# Mutational analysis of a minibinder against NADH-quinone oxidoreductase subunit E

Target sequence, from NADH-quinone oxidoreductase subunit E: MDTKITSFIFDKKNLNLAEDIVKKYPPHGKRSAILPLLDLAQRQNGGWLSIPAIEYVANMLGMPYIRAYEVATFYTMFNLKPVGKYHIQVCTTTPCWLRGSSDIIKTCEKKLGIKEKEVTKDQKFSLIEIECLGACINAPVVQINDDYYEDLTQEKMENIIDKLQND

Starting minibinder sequence: SRRERRERMFAEIEEAILTVKNKPEFERKVLRIFRKYGIGKMVQQNLLHKSRIAWNRLRKGMSEEEVMEEFRRFKRRFMEIEERVF

All structures and binding outcomes described here were predicted by computation rather than measured.

## Helix 3 and the C-terminal end of the binder

The first variant, p.Met42His/p.Val43Leu, ranked worse than the starting design, which remained the parent. Met42, in binder helix 3, had rested against target Leu35, Pro36, Asp39 and Met77. Histidine kept these neighbours and hydrogen-bonded to Asp39, while binder Leu43 added target Leu35 to the valine's contact with Tyr75. A polar ring may have suited this largely nonpolar patch less well than flexible methionine, although the two mutations were not separated.

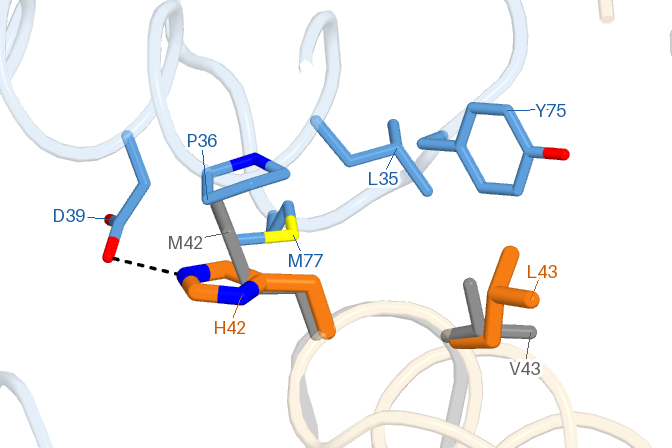
The p.Met42His/p.Val43Leu mutations near target Leu35, Pro36, Asp39, Tyr75 and Met77, with the old binder superposed on the new pose, old side chains gray, new ones orange and target residues blue. The close-ups each come from a single predicted structure, whose polar contacts are dashed; the text goes by what most predictions agree on, which may be fewer bonds.

With p.Phe78Tyr/p.Arg84Phe/p.Phe86Asn, computed binding was essentially unchanged, and the parent was kept. In binder helix 4, Tyr78 still lay against target Phe74. Binder Phe84 gave up the arginine's salt bridge to target Glu70, but also removed a positive charge from beside Arg67. The binder's terminal Asn86 exchanged packing on target Ser32, Ile34 and Leu35 for a hydrogen bond to Ser32, and binder Val85 moved its contacts toward Ser32 and Ile34. Gains and losses may have cancelled.

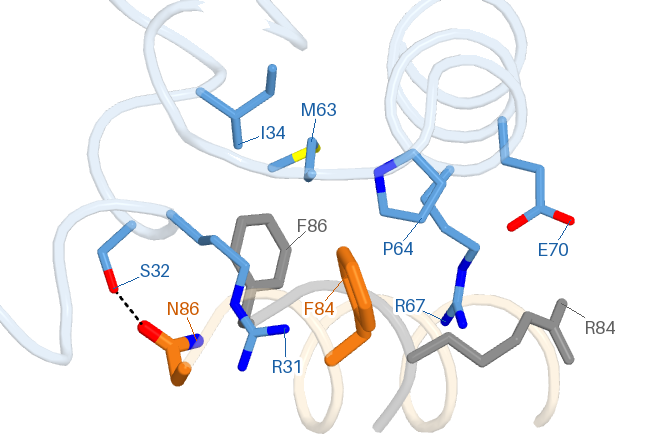
The p.Arg84Phe/p.Phe86Asn mutations near target Arg31, Ser32, Ile34, Met63, Arg67 and Glu70.

Computed binding went up with p.Asn46Phe/p.His49Lys/p.Arg52Leu, and this helix 3 variant became the parent. Binder Asn46 had packed only on target Tyr75, whereas phenylalanine reached both Phe74 and Tyr75. Binder Lys49, like the histidine before it, made only glancing contacts, and Leu52 merely brushed target Gly134 after losing the arginine's hydrogen bond to the Cys132 backbone. Better nonpolar coverage of the target's aromatic pair was a plausible cause, but no mutation could be credited individually.

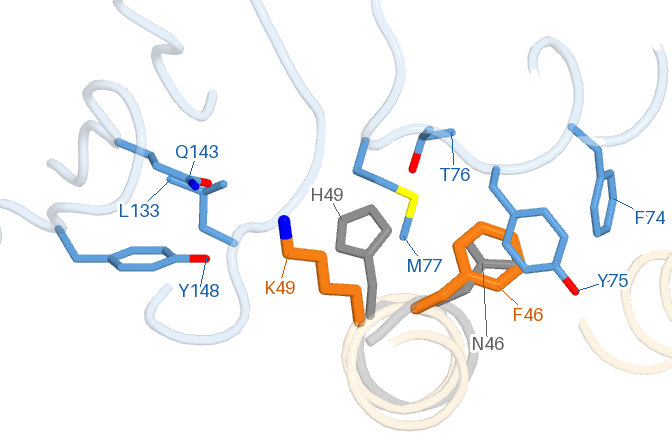
The p.Asn46Phe/p.His49Lys mutations near target Phe74, Tyr75, Leu133 and Tyr148, with the old binder superposed on the new pose.

Further along helix 3, p.Asn56Glu/p.Arg57Pro ranked level with the parent and was not retained. Binder Glu56 packed on target Cys136, which the asparagine had only grazed. Binder Pro57 met target Pro95 but abolished the arginine's salt bridge to Glu131. That ion pair therefore appeared dispensable, or its loss was offset by the new packing.

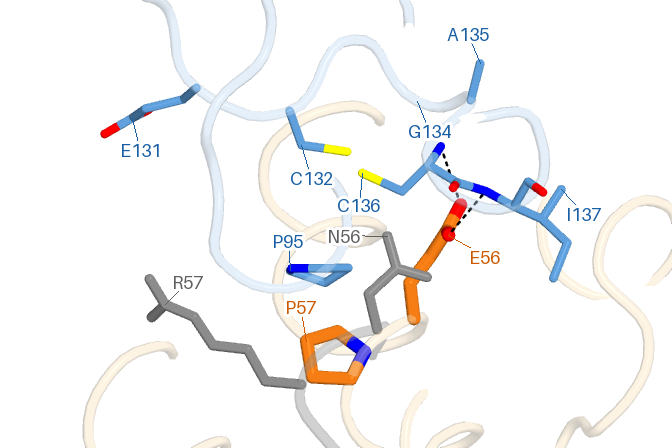
The p.Asn56Glu/p.Arg57Pro mutations near target Pro95, Glu131 and Cys136.

## Contacts around target Phe74 and Tyr75

The variant p.Phe46Lys/p.Lys49Tyr/p.Lys50Leu ranked far worse and was discarded. Binder Lys46 still lay against target Phe74 and Tyr75, while Tyr49 and Leu50 made only marginal contacts around target Cys132, Tyr148 and Leu133. The binder shifted on the target, and its own Phe74 lost contact with the target's Phe74. A charge on the aromatic patch or a bulky ring at position 49 could each have disturbed the fit.

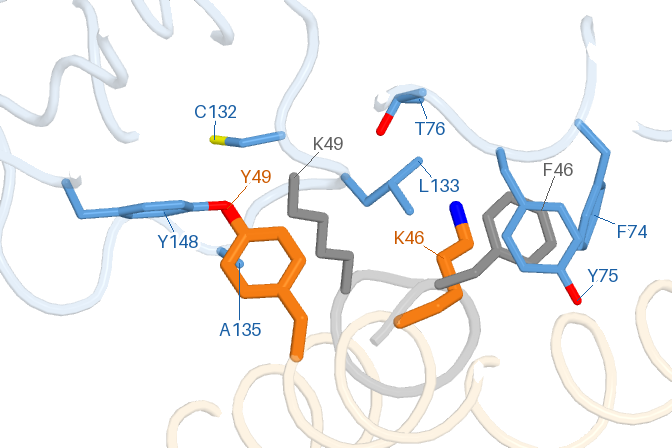
The p.Phe46Lys/p.Lys49Tyr mutations near target Phe74, Tyr75, Cys132 and Tyr148.

Computed binding held steady with p.Phe46Tyr/p.Arg84Lys, so the parent stood. Binder Tyr46 preserved the packing on target Phe74 and Tyr75, reached Met77 and hydrogen-bonded to the Phe74 backbone. Binder Lys84 maintained the salt bridge to target Glu70. Both mutations conserved the essential chemistry, and the added hydrogen bond brought no evident net benefit.

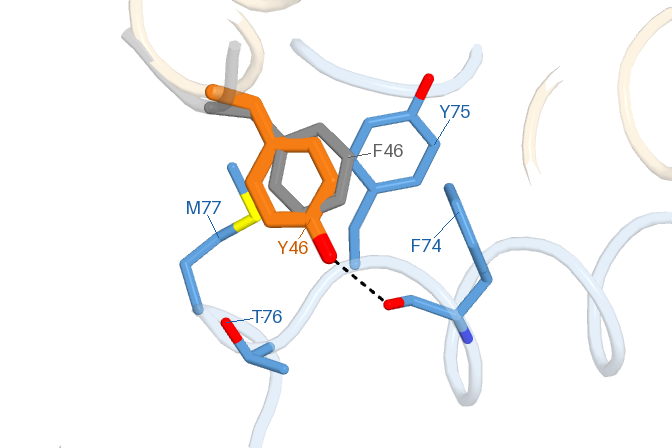
The p.Phe46Tyr mutation beside target Phe74, Tyr75, Thr76 and Met77.

For p.Phe46Gln/p.Phe78His, computed binding went down, and neither mutation was kept. Binder Gln46 hydrogen-bonded to the backbone of target Phe74 but packed only on Tyr75. Binder His78 remained against target Phe74, while binder Val85 and Phe86 lost contacts with Arg31. Making two neighbours of the target's Phe74 ring more polar probably cost more than the hydrogen bond returned.

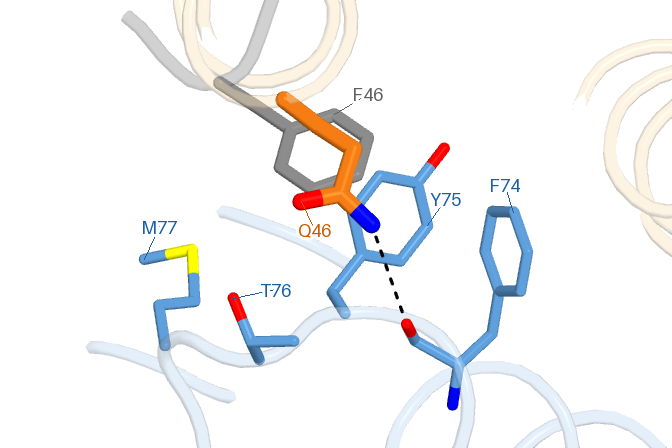
The p.Phe46Gln mutation beside target Phe74, Tyr75, Thr76 and Met77.

The combination p.Phe78Gly/p.Arg84Gln left the ranking much as it was and was set aside. Binder Gly78 scarcely reached target Phe74, and Gln84 packed on Arg67 with no salt bridge to Glu70. Neither the ring at 78 nor the charge at 84 thus seemed essential. This tolerance also made Gln46 the likelier source of the preceding decline, without proving it.

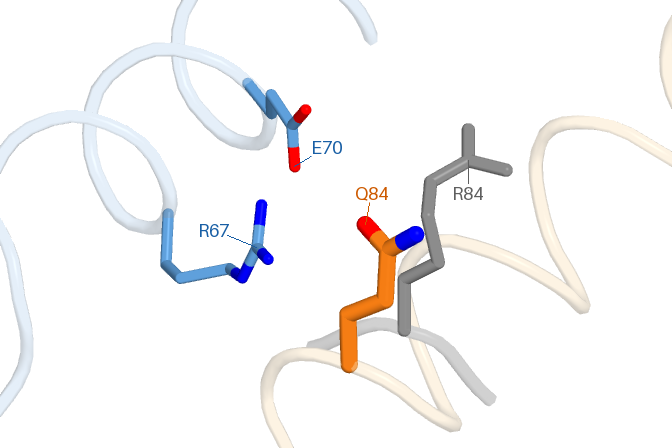
The p.Arg84Gln mutation beside target Arg67 and Glu70.

No appreciable change in computed binding followed p.Leu52Ser/p.Phe74Trp, and the parent was unchanged. The small binder Ser52 settled against target Gly134, which leucine had only skimmed. Tryptophan at binder position 74 packed on the target's Phe74 just as phenylalanine had, so the larger ring was accommodated but found no new partner.

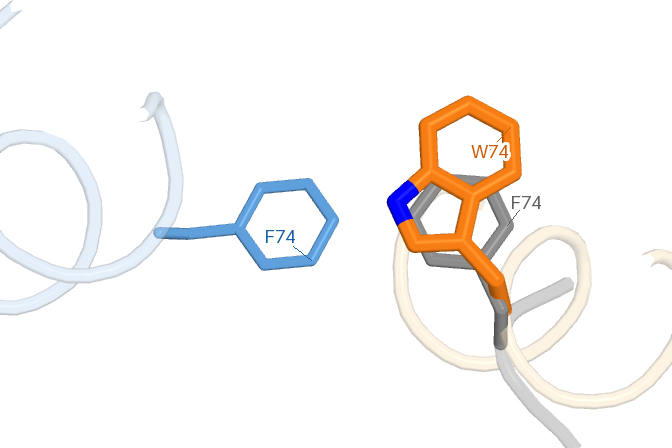
The binder's p.Phe74Trp mutation beside the target's Phe74.

The single mutation p.Phe46Leu ranked alongside the parent without replacing it. Leucine covered the same target residues, Phe74 and Tyr75, and binder Met42 picked up a contact with target Phe78. This isolated comparison indicated that position 46 did not require an aromatic ring, since a sizeable aliphatic side chain served about equally well.

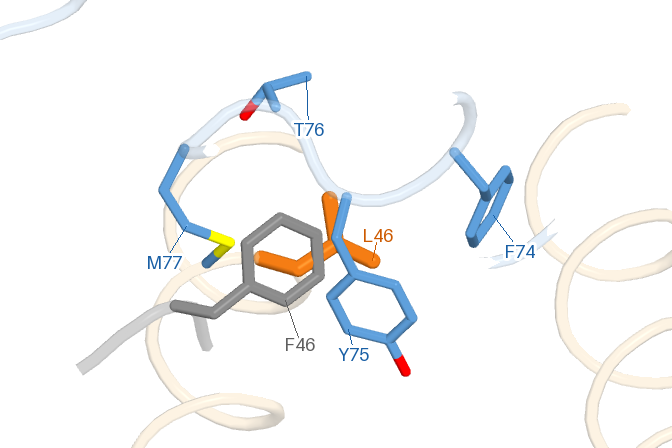
The p.Phe46Leu mutation beside target Phe74, Tyr75, Thr76 and Met77.

In helix 4, p.Arg77Tyr was neutral for computed binding and was not carried forward. In this parent, binder Arg77 packed on target Phe74, and tyrosine did the same. The position apparently offered a surface for the target ring to lean on, with little dependence on positive charge.

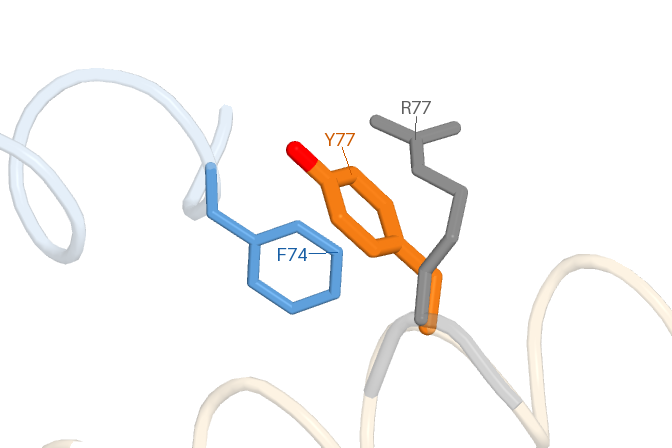
The p.Arg77Tyr mutation beside target Phe74.

The adjacent p.Phe78Leu also ranked about the same, leaving the parent in place. Binder Leu78 touched target Tyr75 as well as Phe74, and binder Arg77 formed a salt bridge to Glu70, but the binder's C-terminal residues lost contacts with Arg31. Together with the tyrosine and glycine variants, this suggested that position 78 was permissive in size.

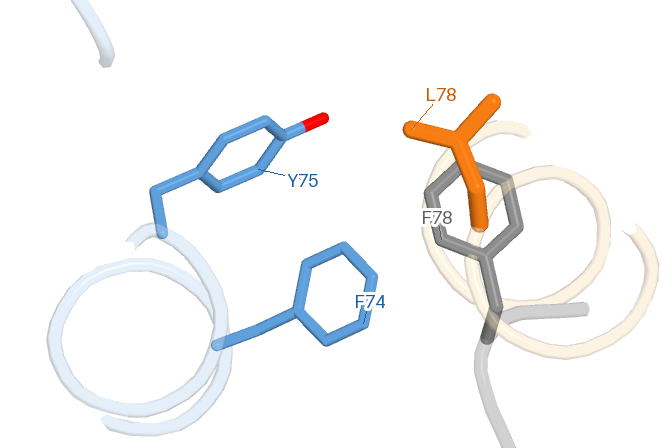
The p.Phe78Leu mutation beside target Phe74 and Tyr75.

Computed binding again stayed level with p.Asn22Ser/p.Phe46His/p.Arg57Lys, which was not adopted. Binder loop position 22 had no stable target contact with either side chain, and Lys57 did not reproduce the salt bridge to target Glu131. Binder His46 packed on target Phe74, Tyr75 and Thr76 and hydrogen-bonded to the Thr76 backbone, in a shifted pose. Some polarity therefore seemed acceptable at 46 in a ring that still covered both aromatic residues.

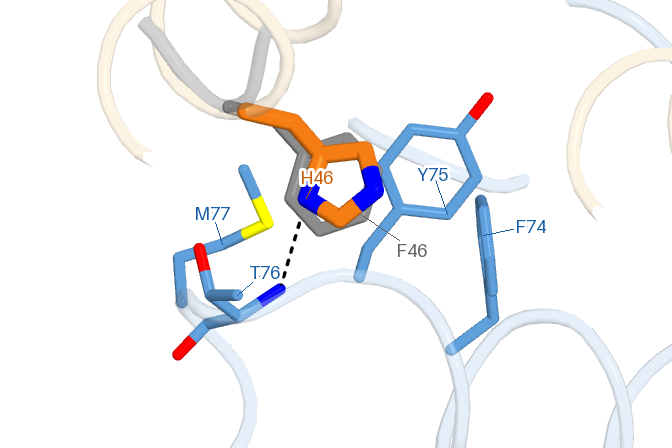
The p.Phe46His mutation beside target Phe74, Tyr75, Thr76 and Met77, with the old binder superposed on the new pose.

## The binder surface near target Pro95 and the Cys132 loop

The variant p.Ile39Met/p.Lys60His ranked better and took over as the parent. Neither binder position 39, in a loop, nor position 60, in helix 3, had a persistent target contact before or after mutation. The contacts therefore did not explain the gain, and it could not be assigned to either change.

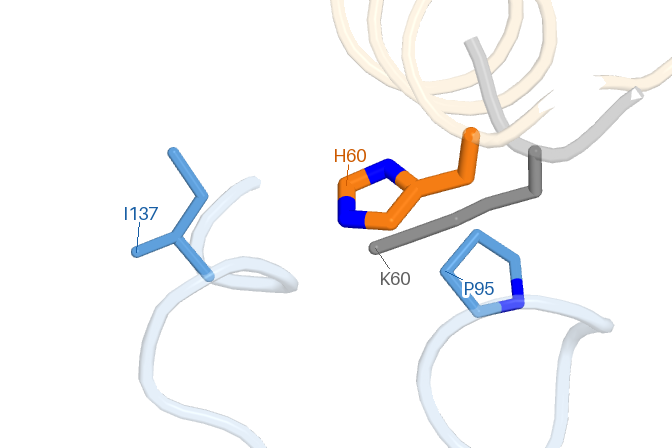
The p.Lys60His mutation with target Pro95 and Ile137.

With p.Lys23Pro, in binder helix 2, computed binding rose, and the mutation was carried forward into a new parent. Lys23 had hydrogen-bonded to the backbone of target Gly134, whereas proline had no lasting target contact. Elsewhere, binder Leu52 gained packing on target Cys132, and Asn56 on Pro95. The benefit was probably indirect, with removal of the long lysine or stiffening of the backbone allowing helix 3 to sit more closely.

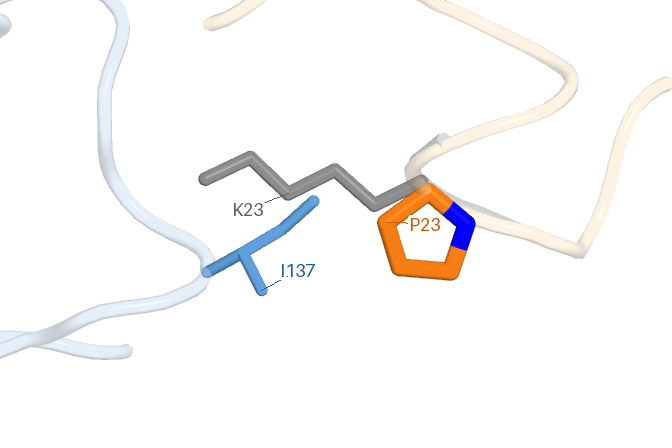
The p.Lys23Pro mutation with target Ile137, with the old binder superposed on the new pose.

Computed binding fell steeply with p.Lys49Phe/p.Asn56Phe, and both mutations were dropped. Binder Phe49 spread from the lysine's partner, target Leu133, onto Cys132 and Gly134, while Phe56 added Cys136 to the contact with Pro95. However, binder Leu52 lost target Gly134, and His60, which by then rested on Pro95, lost that contact. The rings may have propped the helix away from the target. Both variants with a large aromatic residue at 49 fared much worse, though each carried other mutations.

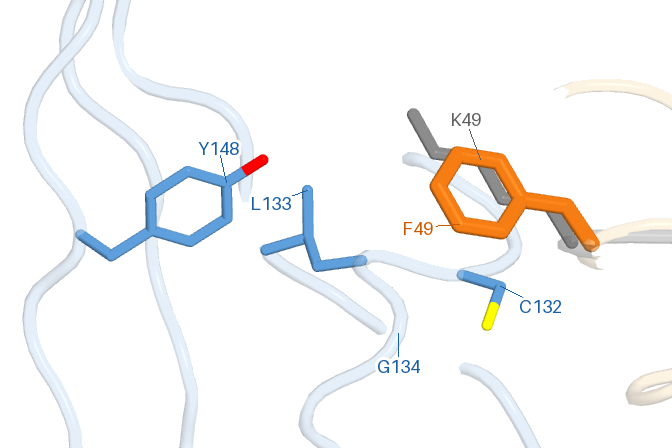
The p.Lys49Phe mutation beside target Cys132, Leu133, Gly134 and Tyr148.

## The surfaces around target Leu35 and Arg67

On its own, p.Met42Ser ranked worse than the parent and was rejected. Binder Met42 had spanned target Leu35, Pro36, Asp39 and Met77, but serine came only within grazing distance of Leu35 and Met77. Binder Phe46 also lost a contact with target Thr76. In agreement with the earlier histidine variant, this patch appeared to favor a long, nonpolar side chain.

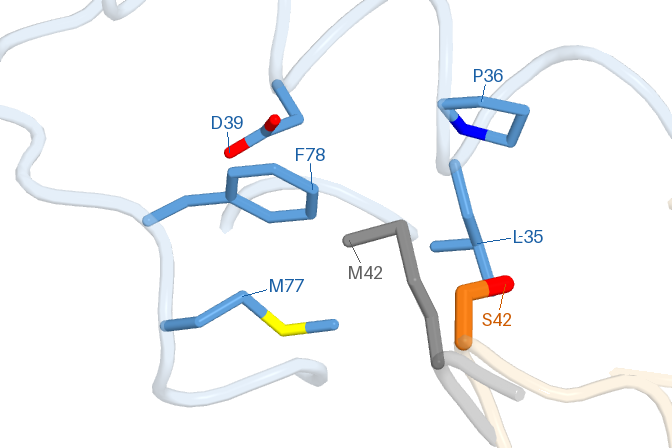
The p.Met42Ser mutation beside target Leu35, Pro36, Asp39, Met77 and Phe78.

The mutations p.Val43Tyr/p.Ile53His/p.Val85Tyr lowered computed binding sharply, and the parent was retained. Binder Tyr43 packed on target Leu35 and Tyr75, which valine had only just reached. Binder His53 kept target Glu131 but lost the isoleucine's contact with Cys132. Binder Tyr85 extended onto target Met63 and hydrogen-bonded to Glu70, while losing a backbone hydrogen bond to Arg31. The added contacts evidently did not compensate for crowding or lost nonpolar packing, although the responsible mutation remained unidentified.

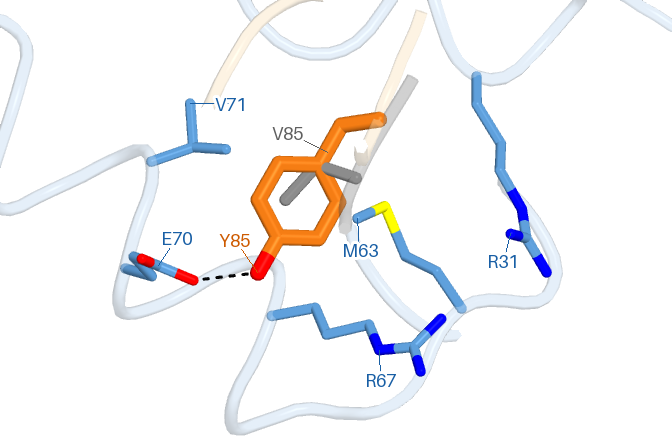
The p.Val85Tyr mutation beside target Arg31, Met63, Arg67, Glu70 and Val71.

## The resulting design and the preferences of the target

The best design carried p.Lys23Pro/p.Ile39Met/p.Asn46Phe/p.His49Lys/p.Arg52Leu/p.Lys60His. It ranked far better than the starting design, and its interface was predicted with confidence.

Final minibinder sequence: SRRERRERMFAEIEEAILTVKNPPEFERKVLRIFRKYGMGKMVQQFLLKKSLIAWNRLRHGMSEEEVMEEFRRFKRRFMEIEERVF

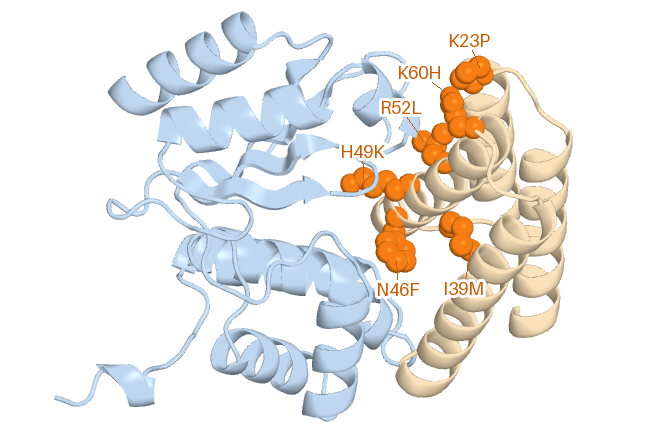
The whole final complex, with the target pale blue, the binder pale orange and the side chains that differ from the start as orange spheres.

Overall, the predictions favored nonpolar packing along binder helix 3. Position 42 was best served by methionine, lying across target Leu35, Pro36 and Met77. Position 46 called for a side chain covering target Phe74 and Tyr75, with phenylalanine, leucine, tyrosine and histidine all acceptable. Binder Lys49, Leu52 and Ile53 lined the target loop from Glu131 to Gly134, and Asn56 and His60 met Pro95. Proline was preferred to lysine at binder position 23, while Met39 and His60 were supported only as a pair.

Helix 4 surrounded the target's Phe74 with binder residues 74, 77, 78 and 81, and the first three accepted other side chains able to pack on that ring. Binder Val85 and Phe86 completed the interface near target Val71 and Ile34. The salt bridges from binder positions 57 and 84 appeared optional.

The predictions argued most directly against shortening Met42 to serine. Less certainly, because these mutations came in combinations, they disfavored lysine or glutamine at binder position 46, large aromatic residues at 49, 56 and 85, histidine at 42 or 53, and enlargement of Val43. Added bulk and extra hydrogen bonds were no reliable route to stronger computed binding, which seemed to depend more on keeping helix 3 closely seated on the target.